Sequence edits to a 69-residue minibinder for a Micrococcales substrate-binding domain-containing protein

The target is a substrate-binding domain-containing protein from Micrococcales; the sequence used may be one domain of it.

Target sequence: MTVLRGDFTRASGRRAAEELLAAGVPAALIAANDQMALGALDVLRGAGIRVPDDVLVTGFDGIEAAALSQPPLTTIRQPMIDLGRAAVQVLARRLENAEADPVVARLPLQILLRESSQRPV

Starting minibinder: MYFQAPLDEEKILKSKKPKNFVFDPNDDDSDNIIELLILVQYLLEYGDEEEVEEFAKKNGVVFIYFSDS

Here is the predicted structure of the unmutated complex.
């Protein structure tokens, strides 16, 4: 088992983790978004599986709930505020210079390293 | 303690490729987790299903990702 399917919802993450428990706990469980990762944490915690001690769990998005979970969830954040500023800056440049090429803004992804993938010292 | 680290995808992918990466779940070094996550993001964006499954099988990783079926 290498891939579980979900629909980006917390409920689908719970269902995926229930399938995982039947097949055996991997070294790491990587969810495509935080909601599914949080659903997996719900199920793993209820089953007595220790995160990170038994399995590492990570997500994606950087939602606030990921910082408040048990354990707090390692995730990847694209800064939404910085994306908004970049879009406004592109628009402002186009208003000042109609021939300006579109700016392709590449903001670095930020890894928010938390206890779900990091054992305490 | 929680911290943020900038992700330099191009630099890390130049140093290691997904097929050459071996994840050690017993290594507590945060760089090991950071490299894993960078390569996963690369694979989820640019890889096909076979590349993702091969990487996951090799490294003891399970993904939860979207399926419309």

Every structure and every binding effect described here was computed, and none was measured.

The first variant carried N59R and Y65S. In the starting design, the baseline, N59 at the end of helix 3 only grazed the target's A27, while Y65 in the binder's strand paired through its backbone with the target's L4 and G6. The variant is expected to be a far weaker binder, and the baseline stayed. The model could not place it reliably, so its new contacts cannot be read. Serine is much smaller than tyrosine and not aromatic, which may have cost the strand support, but the two edits were not separated.

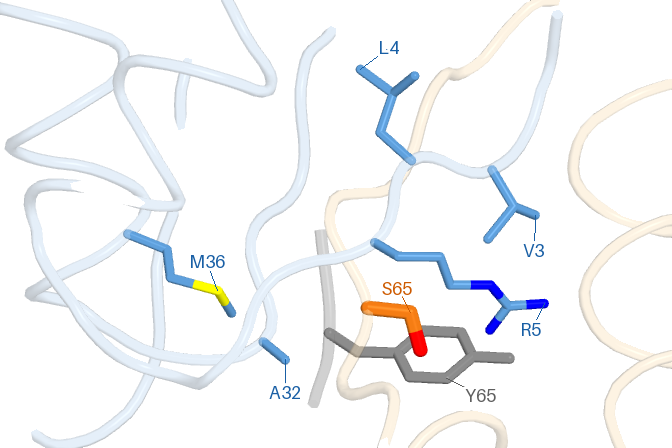
Y65S with the target's V3, L4, R5, A32 and M36; the old side chain is gray, the new one orange and the target blue. Dashes in these pictures mark polar contacts in a single prediction; the discussion ignores those that don't recur across predictions.

The next variant combined L7F, L36I and K57Y. L7, in a loop, lightly touched the target's P108 and L109; L36, in helix 2, sat against its I30; K57, in helix 3, brushed T2. The modelled interface deteriorated sharply, and the edits were dropped. No dependable pose emerged. All three replacements change side-chain shape or size at the contact surface, which may have disturbed the fit, though nothing shows which mattered most.

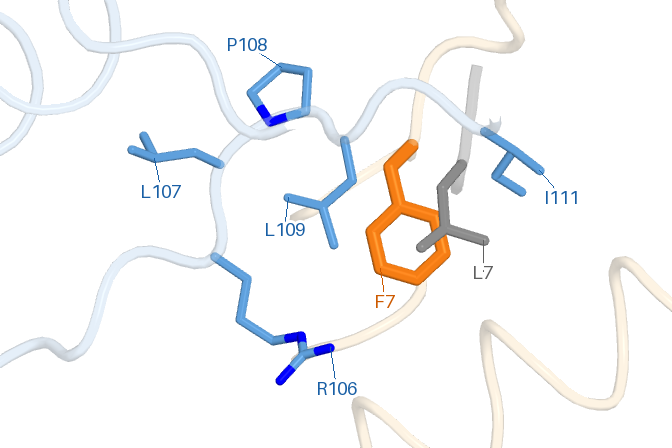
L7F beside the target's R106, L107, P108, L109 and I111.

I34P, E53L and F63M came next. I34 in helix 2 lay against the target's I111, E53 in helix 3 came close to T2 and V3, and F63 in the strand paired by backbone with T2 and L4 while its side chain covered I30. A large predicted loss followed, and the baseline was kept. The binding pose was again unreliable. Proline fits poorly inside a helix, so I34P is a plausible contributor, but the other two edits cannot be cleared.

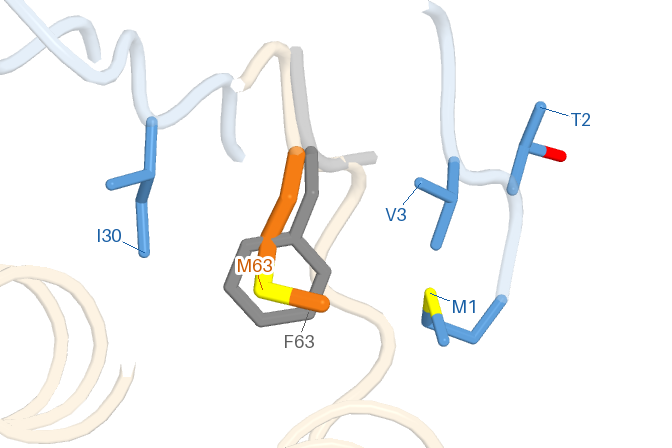
F63M with the target's M1, T2, V3 and I30.

Another variant paired Y2W with D28N, both in loops. Y2 lightly touched the target's L113, and D28 formed a salt bridge with its R119. Predicted binding was about the same, so the baseline did not change. W2 now rested on the target's R114, and N28, having no charge, kept only light contact with R119, P120 and V121. Q4 gained a hydrogen bond to the target's Q110, while F66 lost its contact with D7. The gains may have offset the lost salt bridge.

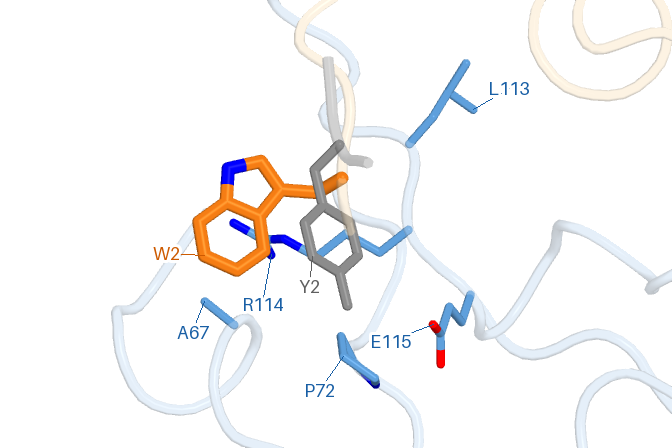
Y2W among the target's A67, P72, L113, R114 and E115.

F23Y and S30A were then tried together. F23, in a loop, packed against the target's L56; S30, in helix 2, skimmed L113 and Q118. The variant is predicted to bind worse, and neither edit was kept. Its pose was too uncertain to show what replaced the old contacts. Tyrosine adds a polar hydroxyl where phenylalanine met a greasy leucine, one possible cause, though S30A may have contributed.

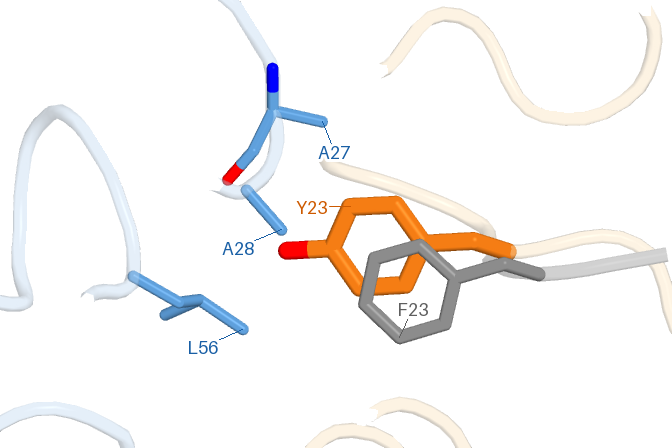
F23Y, with the variant laid onto the earlier design's pose, near the target's A27, A28 and L56.

L37F and S67L followed. L37, in helix 2, packed on the target's T58 and I111. S67, in the loop after the strand, leaned on R5 and made a backbone pair with G6. This gave a predicted loss, leaving the baseline in place. The new contacts could not be resolved. Both side chains grew, and crowding is a reasonable suspicion at either position.

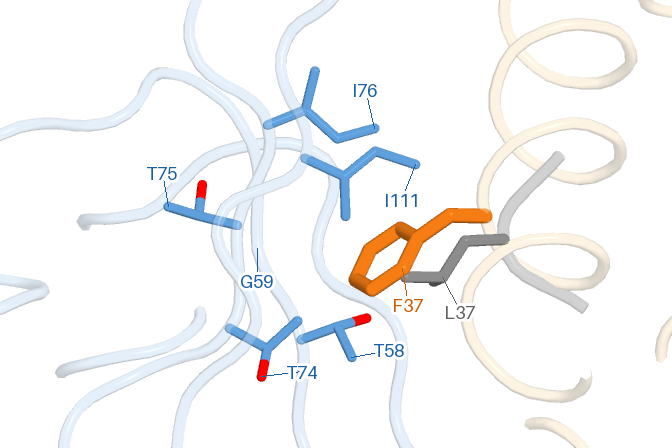
L37F with the target's T58, G59, T74, T75, I76 and I111.

The next variant changed two neighbors along the binding edge, V61I and F63I. V61 packed on the target's I30; F63 covered the same residue and paired by backbone with T2 and L4. The modelled interface improved, and both edits entered the baseline. I61 now packed on the target's A28, and I63 kept its backbone pairing. Elsewhere L37 reached I30, E53 met V3 and V62 touched M1, while F23 let go of L56. Isoleucine keeps both positions nonpolar and is less bulky than phenylalanine at 63, which may have eased the fit; the gain belongs to the pair.

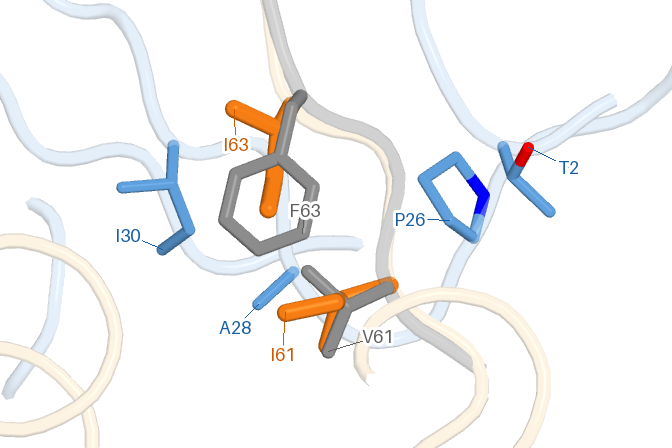
V61I and F63I with the target's T2, P26, A28 and I30.

D8L and I63T were made on that new baseline. D8, in a loop, had no steady contact with the target, and I63 paired by backbone with its T2 and L4. The variant is expected to be a much weaker binder, and the baseline held. L8 gained a contact with the target's L109 and T63 kept the backbone pairing, but the whole pose moved, and I33 and V62 lost their contacts with S117 and M1. Threonine is more polar than isoleucine, which may suit this position poorly, although D8L could also have driven the shift.

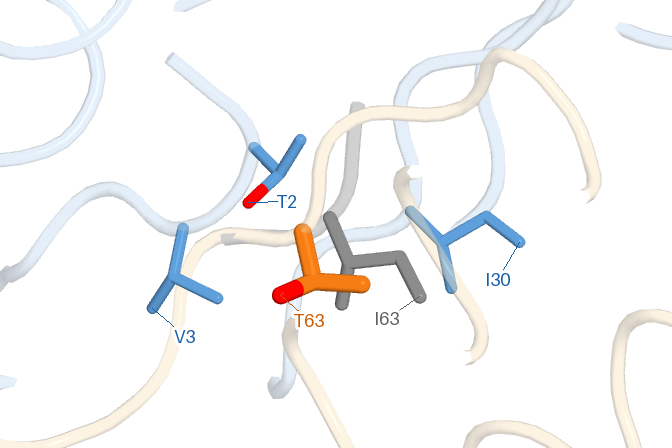
I63T near the target's T2, V3 and I30.

E9Q and E53D were tested next. E9, in helix 1, lightly touched the target's L109, and E53 packed on V3. Predicted binding was essentially unchanged, so neither edit was adopted. Q9 sat more firmly on L109, and D53 traded the V3 contact for a hydrogen bond to T2. L37 also reached I76, while V62 lost M1. Aspartate keeps the acidic character of glutamate, which may be why the swap was tolerated.

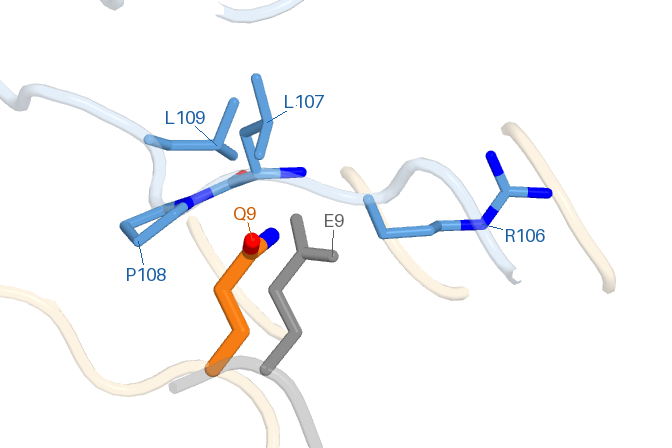
E9Q with the target's R106, L107, P108 and L109.

D8Q, I33E and V62A formed the next set. D8 had no steady partner, I33 in helix 2 packed on the target's S117, and V62 in the strand filled a pocket of M1, T2, L4, L20, P26 and L29 while pairing by backbone with A28 and I30. The modelled interface deteriorated, and the baseline remained. A62 kept the backbone pairing but reached only L20 and P26 with its side chain; E33 lightly touched L56, S117 and Q118, and Q8 found no partner. The pose shifted, and I34, L37 and K57 lost contacts with L113, I30 and T2. A smaller residue at 62 and a charge at 33 are both possible causes.

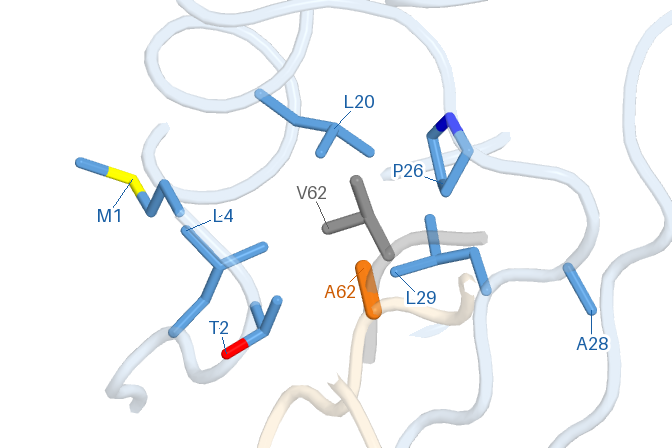
V62A in the pocket of the target's M1, T2, L4, L20, P26, A28 and L29.

N26A and S69G trimmed two loop side chains that only grazed the target, at R119 and R5 respectively. There was no clear predicted change, and the baseline stood. Both lost their faint contacts, while E9 formed a salt bridge with the target's R106. Light contacts like these probably contributed little to begin with.

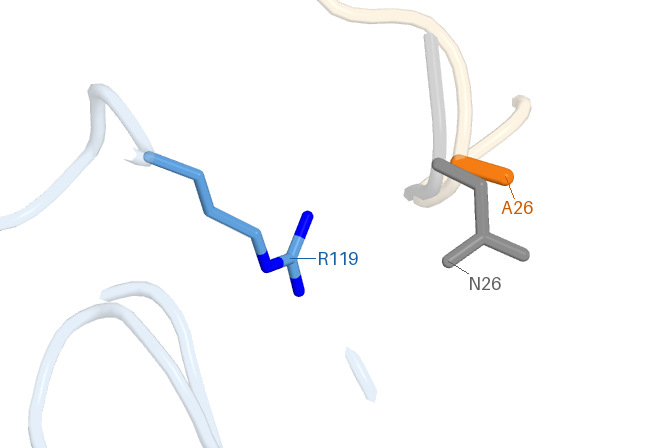
N26A beside the target's R119.

I12F, L37M and L44I were combined next. I12, in helix 1, had no steady contact with the target; L37 packed on its I30 and T58; L44, further along helix 2, lightly touched A32. This brought a predicted gain, and all three edits joined the baseline. M37 lay across the target's T58, T74, T75 and I76, and I44 packed properly on A32, though I33 lost S117. F12 still touched nothing. Long, unbranched methionine may follow this surface well, but the trio was never split.

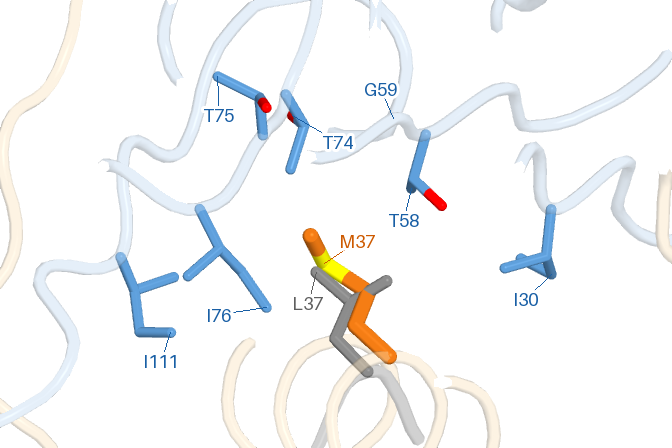
L37M with the target's I30, T58, G59, T74, T75, I76 and I111.

A56N and I61R were tried against this improved baseline. A56, in helix 3, packed on the target's T2, and I61 on its A28. A severe predicted loss resulted, and both edits were rejected. The pose could not be trusted. Arginine puts a long, charged side chain where a nonpolar one had met alanine, and asparagine is larger and more polar than the alanine it replaced; either may have upset the fit.

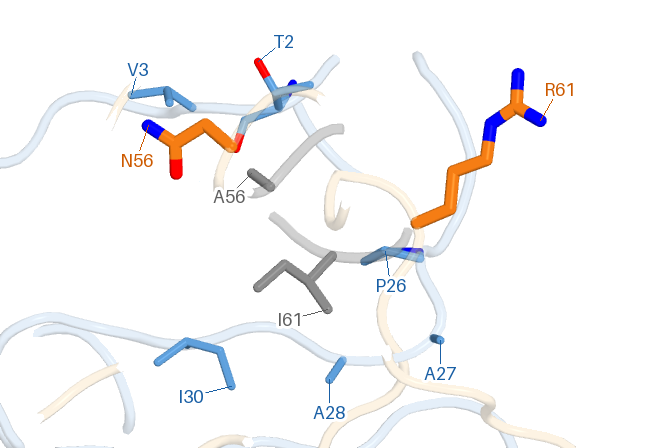
A56N and I61R, with the variant laid onto the earlier design's pose, near the target's T2, V3, P26, A27, A28 and I30.

E9A, L36M and Y42H came together. Only L36 had a steady contact, packing on the target's I30. The variant is predicted to bind worse, so the baseline was retained. Yet M36 still packed on I30, and positions 9 and 42 remained without partners. The contacts do not explain the loss.

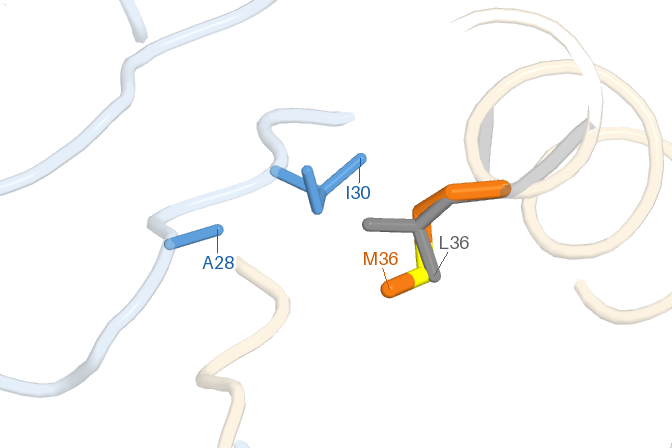
L36M with the target's A28 and I30.

F66N and S67P altered the loop just after the binder's strand. F66 packed on the target's F8, and S67 on its R5. The variant is expected to be a stronger binder, and both edits were carried forward. N66 and P67 kept those same contacts, while their neighbors gained new ones: D68 formed a salt bridge with R5, and S69 packed on F8. The paired opposite charges offer a likely reason, though the two edits cannot be told apart.

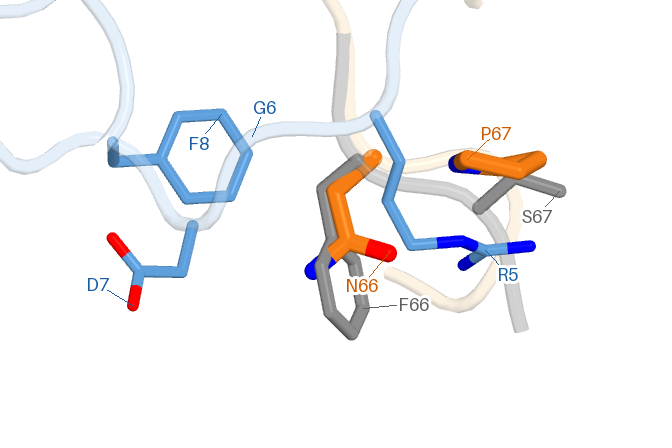
F66N and S67P beside the target's R5, G6, D7 and F8.

Q41R and V62A were placed on the updated baseline. Q41, in helix 2, packed on the target's F60, and V62 filled its usual pocket of M1, T2, L4, L20, P26 and L29. Predicted binding barely moved, and the baseline stayed. R41 remained on F60; A62 touched only P26 with its side chain but kept its backbone pairing with A28 and I30. That pairing may carry much of this position's value, unless R41 made up for the lost packing.

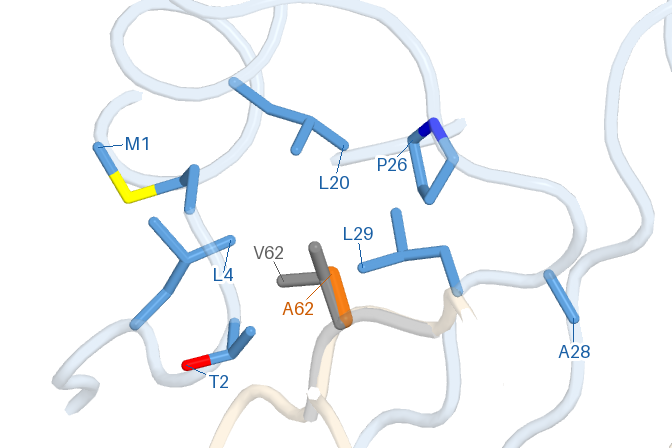
V62A with the target's M1, T2, L4, L20, P26, A28 and L29.

E53Y and I61N were next, replacing residues that packed on the target's V3 and A28. The result was a predicted loss, and neither edit was kept. Y53 touched both T2 and V3, and N61 moved to I30, so contact itself was not lacking. Polar asparagine among nonpolar target residues is one plausible reason; the bulk of Y53 is another.

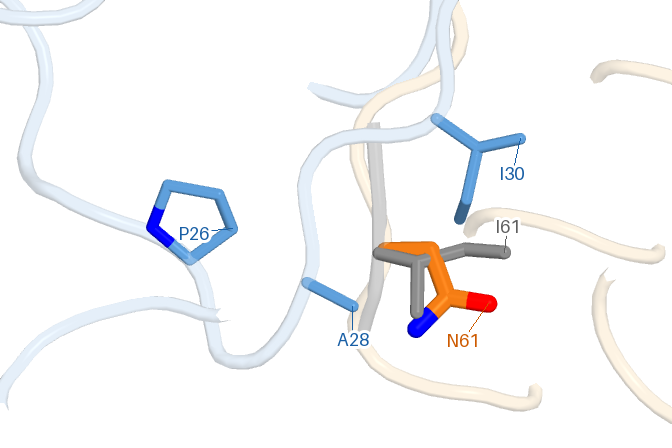
I61N with the target's P26, A28 and I30.

V62L and S69A were then paired. V62 occupied its nonpolar pocket, and S69 packed on the target's F8. The computed outcome was level with the baseline, which did not change. L62 held all the old contacts and added V3, and A69 stayed on F8, but I64 lost its contact with L4. The extra reach of leucine may have been paid for next door.

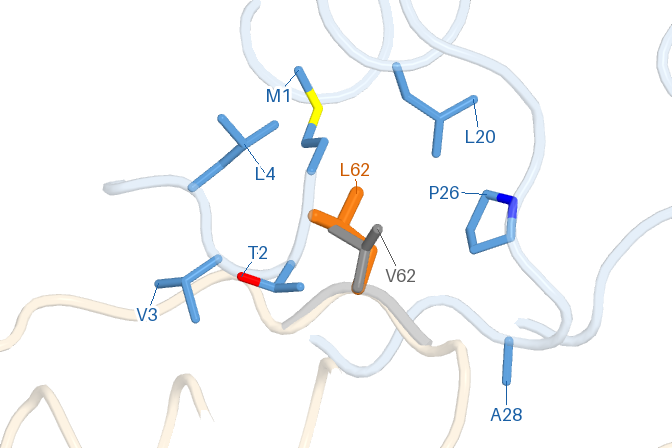
V62L with the target's M1, T2, V3, L4, L20, P26 and A28.

The last variant held Y42F and E53D. Y42 had no steady partner, and E53 packed on the target's V3. No meaningful change was predicted, and the baseline was left as it was. F42 stayed without a partner, and D53 again exchanged V3 for a hydrogen bond to T2, which may be a fair trade.

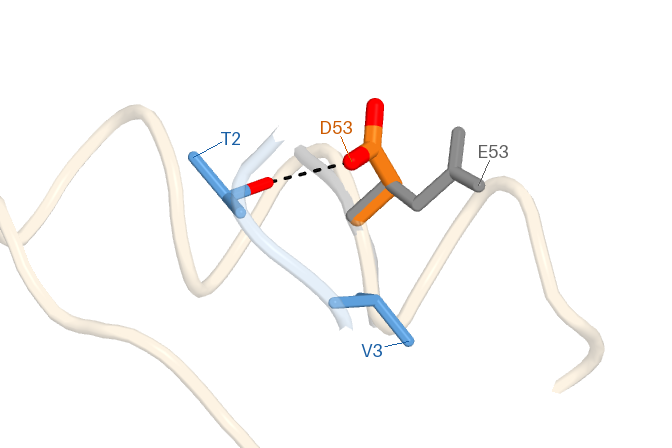
E53D with the target's T2 and V3.

The best design overall is therefore the starting sequence with I12F, L37M, L44I, V61I, F63I, F66N and S67P, and it is predicted to bind far better than the start.

Final minibinder: MYFQAPLDEEKFLKSKKPKNFVFDPNDDDSDNIIELMILVQYLIEYGDEEEVEEFAKKNGIVIIYNPDS

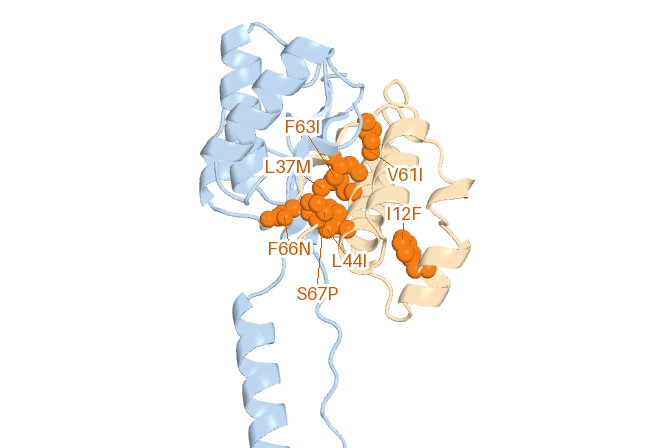
The whole final complex, with the target pale blue, the binder pale orange and the side chains that differ from the start shown as orange spheres.

For this target, the predictions favor a binder strand at positions 61 to 65 that pairs by backbone with the target's segments around T2 to G6 and A28 to A32. Isoleucine suits 61 and 63: asparagine or arginine at 61, and threonine at 63, appeared only in losing sets. Position 62 should stay nonpolar, but its size looks flexible, since alanine and leucine each appeared in a variant predicted to hold level. Y65 is best kept, on the thinner evidence of one combined trial.

Helix 2 should present a nonpolar face. Leucine at 36 remains the safer choice against I30, because isoleucine and methionine both came in weaker variants, though never alone. Methionine at 37 is favored over leucine, again as part of a set, while phenylalanine there came with a loss. Isoleucine at 44 packs on A32. A proline at 34 or a charge at 33 is best avoided.

In helix 3, small A56 suits the surface by T2, and an acidic residue serves at 53, where aspartate was neutral twice and leucine and tyrosine came with losses. In the loop after the strand, N66 and P67 accompanied a salt bridge from D68 to R5, an acidic contact worth preserving. The one from D28 to R119 seems less essential, since its loss was tolerated alongside Y2W. Most of these edits were tested in company, so each preference is a lead to be checked singly, and then by experiment.